Substitutions in a minibinder against a histone acetyltransferase

Target sequence: IEIGQYEVATWYTSPYPNEYSMCTKLYICEFCLKYMKSHDSLANHLNKCDYYNPPGVEIYNSGNISIYEVDGNINKTFCQNLCLLAKLFLQHKTLYHDVEPFLFYILTVKDARGKHIVGYFSKEKYCIQKFNLSCLMTLPQYQRQGFGRFLIGFSYLLSKKEGVPGSPEKPLSDLGRLSYQAYWKDALVQCFVNQMRINVSKNEISIQDISDITAMIPQDIITTLESMNMIGKLNEK

Starting binder sequence: DDDLRIKFGRKGNVYTMITIYDGLPKTSTVELDDNGDLVSASVYSDDDDDDDDDDDNLLFILFFLEIVREYNDEVNN

Predicted starting complex, target first:
């Protein structure tokens, strides 16, 4: 695919309409995510496209980095195109059309040409299973720059604001699992560092206290503590 | 409510972490020098088997040491 100033090799097949699936290369507008068959079509589109950032609401900004909240029911076509793009880099993504139950949190990096999409995560508006993240993707050209970790952190920030602990929807990809393991460890380290700073009588912390502070579910906390041997690894035998 | 409680303490350059899991306390003590380098580390527990968990104790100490070093970095900034 070609997106923005990048030509990116795909990792997986995405269910684009048949006429687009036969193309050797897709041309994708980096702002509105419209897919096209030729460079000329993209060039014509770019002359007409009003988008310089994702649709929806900018809910976070710090320097060049912004996060946009995009409602799948309000911006259905954009979110469907985003899901199709994400599938090119995600092995197990299955939802592409039924985006209405989801919010999409889109990370952008600003320059003189606009706010370029770096990656995103999706979240169900009403999730009985308490998942705070359903799908996570960082475009290959932006990987290994901390953006995936930033998105994971933001998903937990949302859980903290809701007052309910959250966890990512399983199964995680191999990259997702490694990213979460690193995030969870660091969240616990920071939680314990803060606990040491408080240093009051009865300076005890329980699994529930950790959950309240981090918005991590107890199972994820226990799994992380077991990996650090903070609690028994009873079933080694 | 999985019967885990963790307690931290500090006296000078000596740091203590007590974990209580299923009612069994485990205490780790780490002492740093003035440069933040490890002087000593120990783990004490009075539970099942007091001598077979050297690798497990090492992971426990290393994690606590990471917490202590991160804490010191924040205090010094």
């Amino acid at each position: 695919i070609e997106i923005g100033q990048y030509e990116v090799a795909t990792w997986y097949t995405s269910p684009y309409p048949n006429e687009y699936s036969m193309c050797t290369k897709l041309y994708i507008c980096e702002f509105c995510l419209k897919y096209m068959k030729s460079h000329d079509s993209l060039a014509n589109h770019l002359n007409k496209c009003d988008y310089y950032n994702p649709p929806g609401v900018e809910i976070y900004n710090s320097g060049n980095i912004s996060i946009y909240e995009v409602d799948g029911n309000i911006n259905k076509t954009f979110c469907q195109n985003l899901c199709l793009l994400a599938k090119l880099f995600l092995q197990h993504k299955t939802l592409y059309h039924d985006v209405e139950p989801f919010l999409f949190y889109i990370l952008t990096v600003k320059d003189a040409r606009g706010k370029h999409i770096v990656g995103y995560f999706s979240k169900e508006k009403y999730c009985i299973q308490k998942f705070n993240l359903s799908c996570l993707m960082t475009l290959p050209q932006y990987q290994r720059q901390g953006f995936g970790r930033f998105l994971i952190g933001f998903s937990y920030l949302l859980s903290k604001k809701e007052g309910v602990p959250g966890s990512p929807e399983k199964p995680l990809s191999d990259l997702g699992r490694l990213s979460y393991q690193a995030y969870w460890k660091d969240a616990l380290v920071q939680c314990f560092v803060n606990q040491m700073r408080i240093n009051v009588s009865k300076n005890e912390i329980s699994i529930q206290d950790i959950s309240d502070i981090t918005a991590m579910i107890p199972q994820d906390i226990i799994t992380t503590l077991e990996s650090m041997n903070m609690i028994g690894k009873l079933n080694e035998k | 409510d999985d019967d885990l409680r963790i307690k931290f303490g500090r006296k000078g350059n000596v740091y203590t972490m007590i974990t209580i899991y299923d009612g069994l306390p485990k205490t780790s003590t780490v002492e740093l020098d003035d440069n933040g380098d490890l002087v000593s580390a120990s783990v004490y527990s009075d539970d099942d088997d007091d001598d077979d968990d050297d690798d497990d104790n090492l992971l426990f100490i290393l994690f606590f040491l990471e917490i202590v070093r991160e804490y010191n970095d924040e205090v010094n900034n």

The target is a histone acetyltransferase from Opisthokonta, possibly a single domain of it. The site combines a helical face from Lys185 to Arg197, a strand around Ile205, and a helix and loop running into Met230 and Ile231. The 77-residue binder pairs its first strand with the target's strand and lays its own helix against the helical face. No binder described here has been made or tested, and all structures and binding effects are predictions. Each variant is built on the incumbent, the best design so far, and compared with it. All substitutions are in the binder.

The model says D49S leaves the interface intact. Position 49 lies in an acidic binder loop, where neither aspartate nor serine makes steady contact with the target, so this charge appears dispensable. The starting design remains the incumbent.

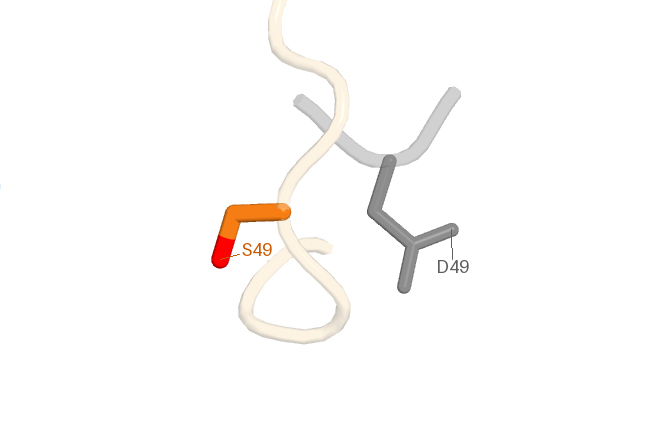
D49S, with the old side chain in gray and the new one in orange; target residues, blue in these close-ups, are too distant to appear. Dashes in these pictures mark polar contacts in a single prediction; some don't hold up in repeat predictions, and the text doesn't count them.

If D1I + K7R is engineered into the binder, the target is predicted to find it a looser partner. The binder's Asp1 has no lasting contact, while its Lys7, in the first strand, rests against target Glu204. The variant cannot be placed reliably on the target. Arginine retains the positive charge, so the cause is unclear, and the pair is dropped.

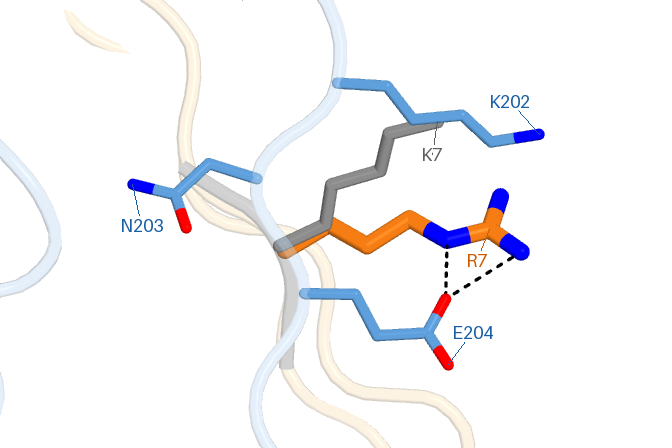
K7R beside target Lys202, Asn203 and Glu204.

E74D probably leaves the binder holding the target just as tightly in the model. Glu74, late in the binder's helix, forms a salt bridge with target Arg197, and the shorter aspartate still makes it. The incumbent stands.

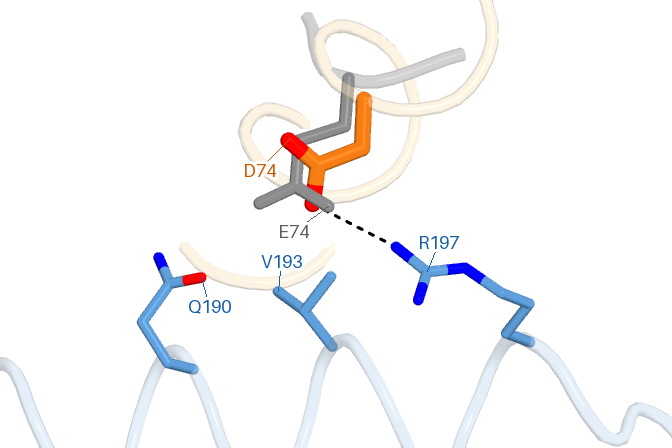
E74D with target Gln190, Val193 and Arg197.

K7A + F8Y is predicted to be detrimental to binding. The incumbent's Lys7 touches target Glu204, and its Phe8 nestles against target Phe192, Gln195 and Met196. The variant has no dependable bound structure and is discarded. Trimming the lysine or adding a hydroxyl to a ring in largely nonpolar surroundings could each be responsible.

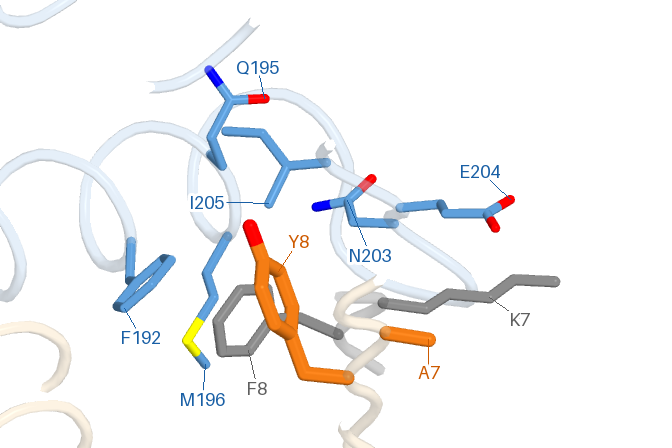
K7A + F8Y among target Phe192, Gln195, Met196 and Glu204.

What S42E does to predicted binding is leave it about as it is. This position in the binder's fourth strand does not engage the target as either serine or glutamate. The substitution is not retained.

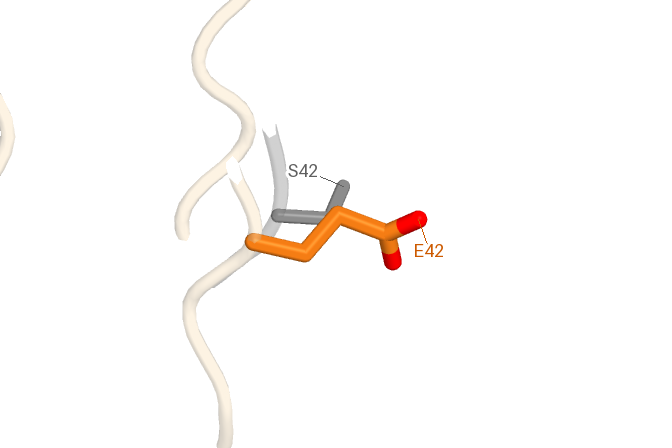
S42E, with no target residue close enough to be drawn.

The model says I6V + D56L strengthens the interface, and this variant becomes the incumbent. In the binder's first strand, Val6 preserves the isoleucine's contact with target Phe192 and its backbone hydrogen bond to target Ile205. In the binder's helix, Leu56 gives up the aspartate's salt bridge to target Lys233 but still touches and hydrogen-bonds to target Asn229.

The binder's Leu4 also shifts, leaving target Ile231 for Ile222 and Leu225 and gaining a backbone hydrogen bond to target Ile207. A better-seated strand may explain the gain, although neither substitution can be credited alone.

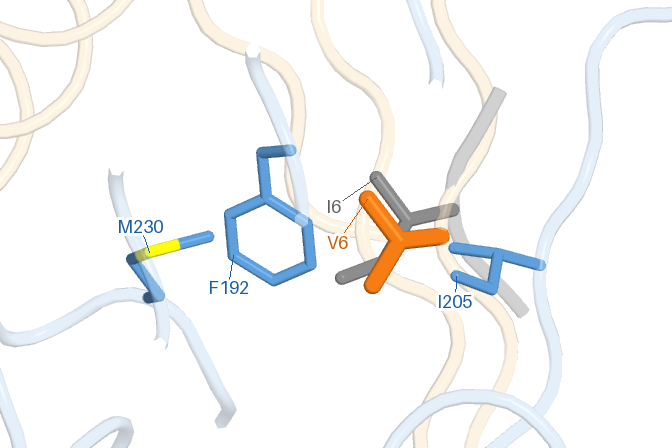
I6V with target Phe192, Ile205 and Met230.

With L4A + F63M, the target is expected to find the binder a looser partner. Ala4 retains the backbone bond to target Ile207 but cannot reach Ile222 or Leu225. In the binder's helix, Met63 keeps the phenylalanine's contacts with target Lys185, Met228 and Met230 while losing Val189 and Phe192. Both changes thin out hydrophobic packing, a plausible cause of the decline, and neither is kept.

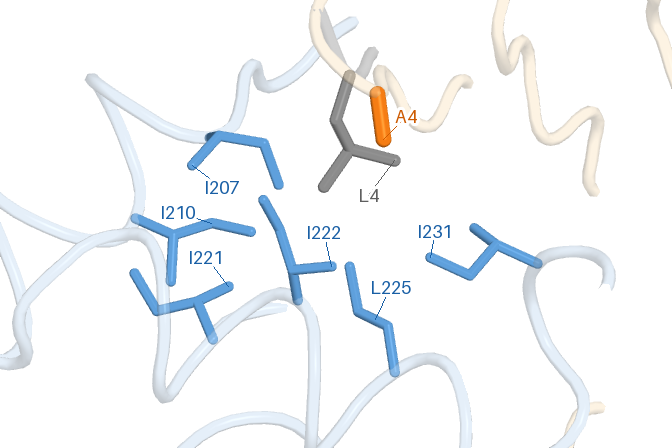
L4A facing target Ile207, Ile222, Leu225 and Ile231.

Y21V probably leaves the binder holding the target less tightly, according to the prediction. Tyr21, in the binder's second strand, spans target Ile222, Ile231 and Leu234, whereas valine reaches only Ile231. The binder's Leu4 also slips back toward Ile231, losing its backbone bond to target Ile207 and its contacts with Ile222 and Leu225. The large ring thus seems both to cover the target and to support the neighboring strand. Tyr21 stays.

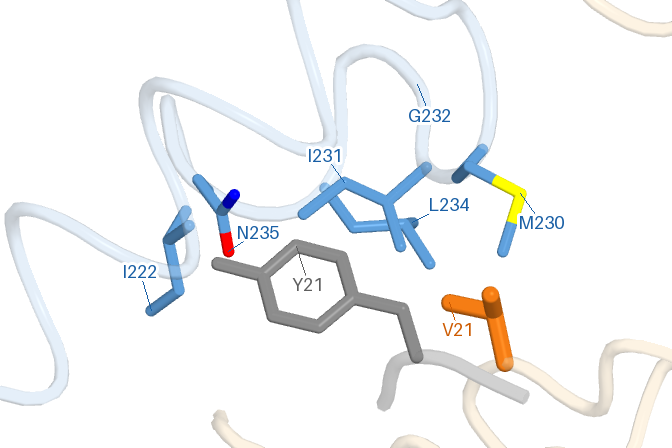
Y21V near target Ile222, Ile231 and Leu234.

E66D + E74V is computed to be neutral for binding. The incumbent's Glu66, in the helix, forms a salt bridge with target Lys185 and touches Val189, but also sits near the like charge of target Asp186. Asp66 loses all these interactions, and Val74 lies against target Arg197 without a salt bridge. These charge pairs apparently contribute little on balance. The incumbent is unchanged.

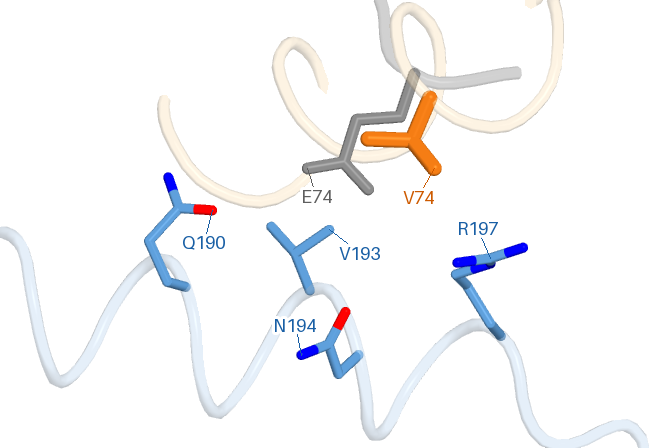
E74V with target Gln190, Val193, Asn194 and Arg197.

What L4I + I67L does to predicted binding is weaken it greatly. The incumbent's Leu4 fits against target Ile207, Ile222 and Leu225, and its Ile67 against target Val189 and Phe192. The variant yields no credible complex and is dropped. Both substitutions preserve size and hydrophobicity but move a branch point, which suggests that shape matters at one or both positions.

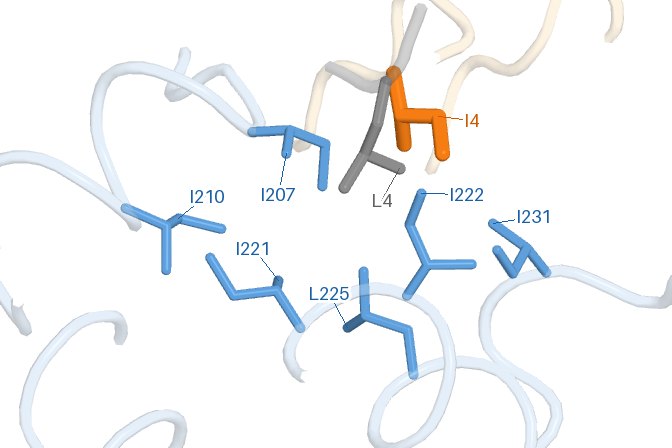
L4I facing target Ile207, Ile222, Leu225 and Ile231.

The model says L4A + E66L weakens the interface. It removes the binder leucine that reaches target Ile222 and Leu225, along with the glutamate that pairs with target Lys185, and its placement on the target is uncertain. L4A has now appeared in two weaker variants, which casts suspicion on it without isolating it. Neither substitution is carried forward.

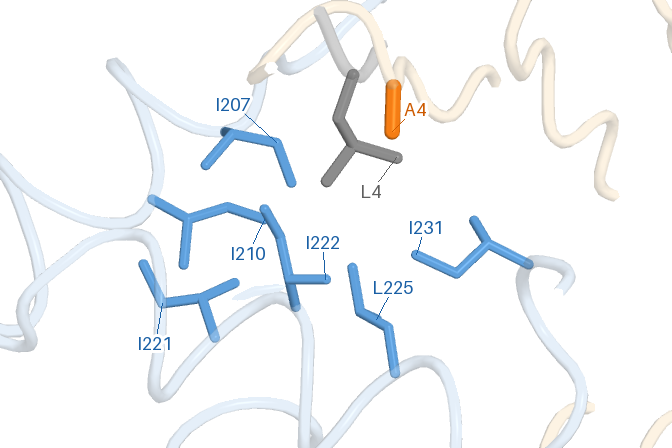
L4A with target Ile207, Ile210, Ile222 and Leu225.

If V6M + K26Q is introduced, the target is predicted to find the binder a far looser partner. The incumbent's Val6 sits against target Phe192, and Lys26, in its third strand, hydrogen-bonds to target Asn229, including the backbone. No reliable complex emerges. Methionine may crowd the strand pairing, or glutamine may fail to replace the lysine's bonds. The pair is rejected.

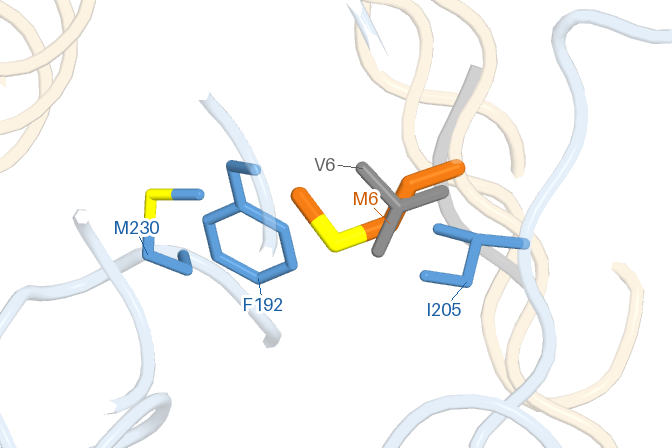
V6M beside target Phe192, Ile205 and Met230.

N57H probably leaves the binder holding the target far more tightly in the model, and it becomes the incumbent. Position 57, early in the binder's helix, only grazes target Asn229 as either residue. Elsewhere, the binder's Val6 gains side-chain packing with target Ile205 and its Phe63 reaches target Leu188, while its Glu70 loses target Val189. The effect may be indirect, through the seating of the helix, but the contacts do not explain its size.

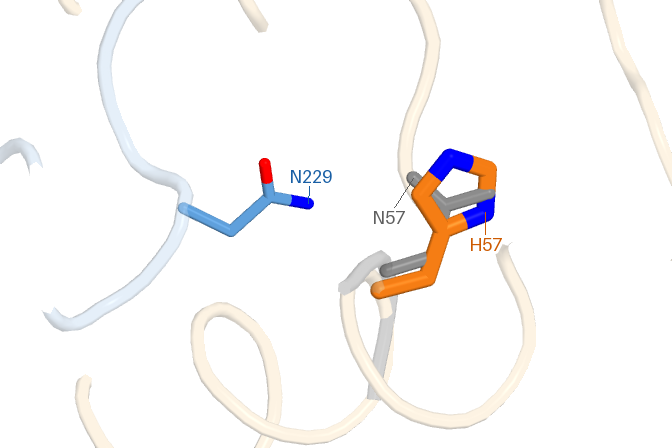
N57H next to target Asn229.

T19V + I67V is predicted to be beneficial for binding and gives a new incumbent. In the binder's second strand, Val19 loses the threonine's hydrogen bond to the backbone of target Met230 but stays against that residue. The smaller Val67 keeps the isoleucine's contacts with target Val189, Phe192 and Val193. The binder's Lys26 gains target Gly232, while its Leu4 loses target Ile222 and its Phe60 loses target Asn229. Compact nonpolar side chains may suit these hydrophobic surfaces, though the individual contributions are unresolved.

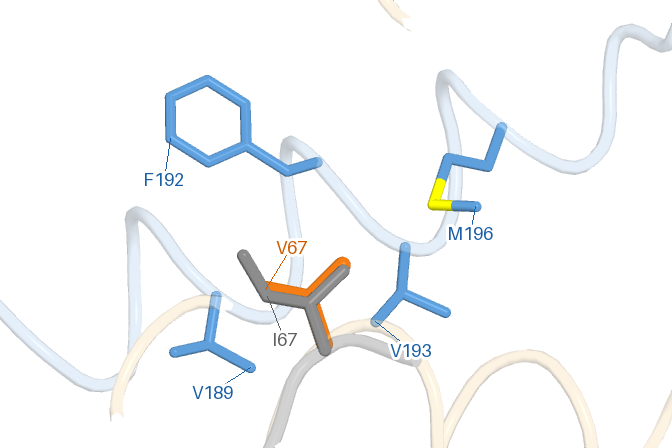
I67V against target Val189, Phe192, Val193 and Met196.

What D2N + D49S does to computed binding is leave it essentially as is. Near the binder's N-terminus, Asp2 touches target Ile222, whereas Asn2 merely brushes target Ile207. Binder position 49 again stays clear of the target. Neither loop charge seems important, and the incumbent stands.

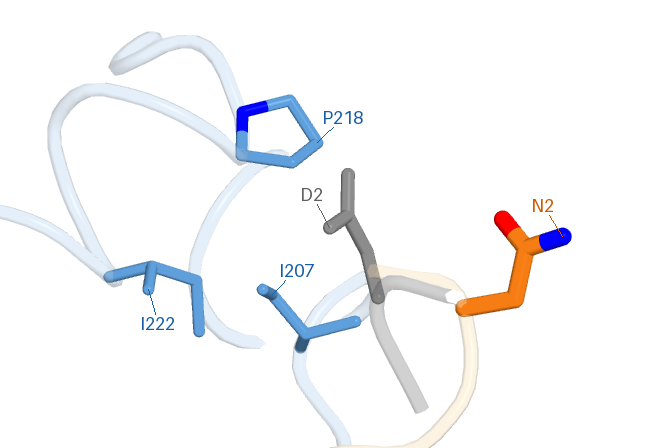
D2N near target Ile207, Pro218 and Ile222.

The model says F8E severely weakens the interface. The incumbent's Phe8 lies against target Phe192, Gln195, Met196 and Asn203, with a backbone hydrogen bond to Asn203. With glutamate, the binder has no trustworthy position on the target. Replacing the ring with a charge probably costs the packing that secures this end of the strand. Phe8 is retained.

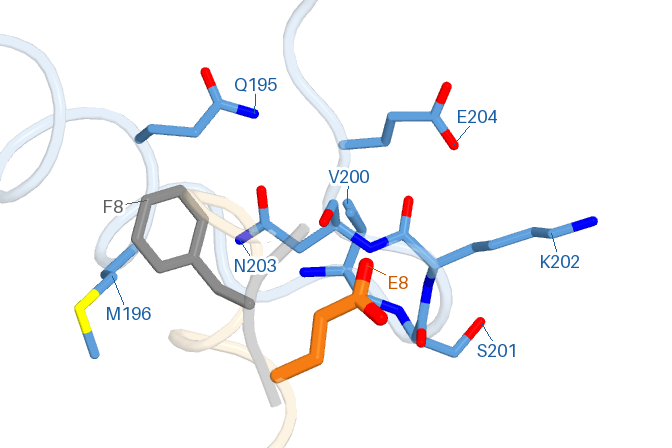
F8E laid onto the earlier design's pose, with target Gln195, Met196, Asn203 and Glu204.

With P25T + E74A, the target is expected to find the binder an unchanged partner. Position 25, in the binder's third strand, makes no sustained target contact as proline or threonine. Ala74 still touches target Arg197 but loses the salt bridge, while the binder's Leu4 regains target Ile222 and its Lys7 forms a salt bridge with target Glu204. The acid at position 74 again seems optional, and the incumbent is kept.

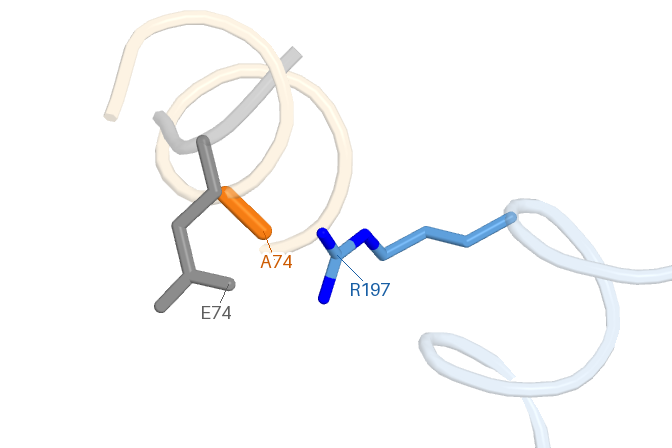
E74A beside target Arg197.

The best design overall carries I6V + T19V + D56L + N57H + I67V. It is predicted to bind far better than the starting design, with a confidently modelled interface.

Final binder sequence: DDDLRVKFGRKGNVYTMIVIYDGLPKTSTVELDDNGDLVSASVYSDDDDDDDDDDLHLLFILFFLEVVREYNDEVNN

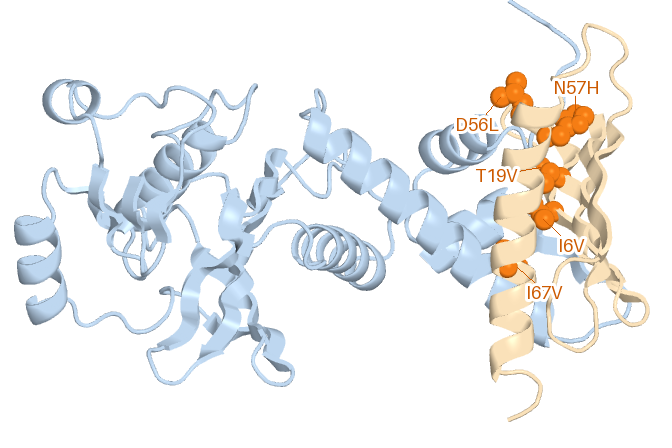
The whole final complex, with the target in pale blue, the binder in pale orange and side chains that differ from the start as orange spheres.

The predictions favor a binder that pairs its first strand with target Asn203, Ile205 and Ile207 and covers the adjoining hydrophobic surface with well-fitted side chains. The clearest evidence comes from single substitutions. These support an aromatic ring at binder position 8 against target Phe192 and Met196, a large tyrosine at 21 over target Ile222 and Ile231, and histidine at 57, whose benefit remains unexplained.

Paired substitutions suggest keeping the binder's Leu4 against target Ile207 and Leu225, its Phe63 across target Val189, Phe192 and Met230, and its Lys26 at target Asn229. They also favor compact valines at binder positions 6, 19 and 67, together with Leu56.

The changes to avoid are a negative charge at binder position 8 and a small residue at 21. With less certainty, the predictions also disfavor shrinking or rebranching Leu4, methionine at 6 or 63, leucine at 66 or 67, tyrosine at 8, and replacing Lys7. Binder positions 2, 25, 42, 49 and 74 tolerate the substitutions tried, and the salt bridges to target Lys185, Arg197 and Lys233 appear to matter less than hydrophobic fit and strand pairing.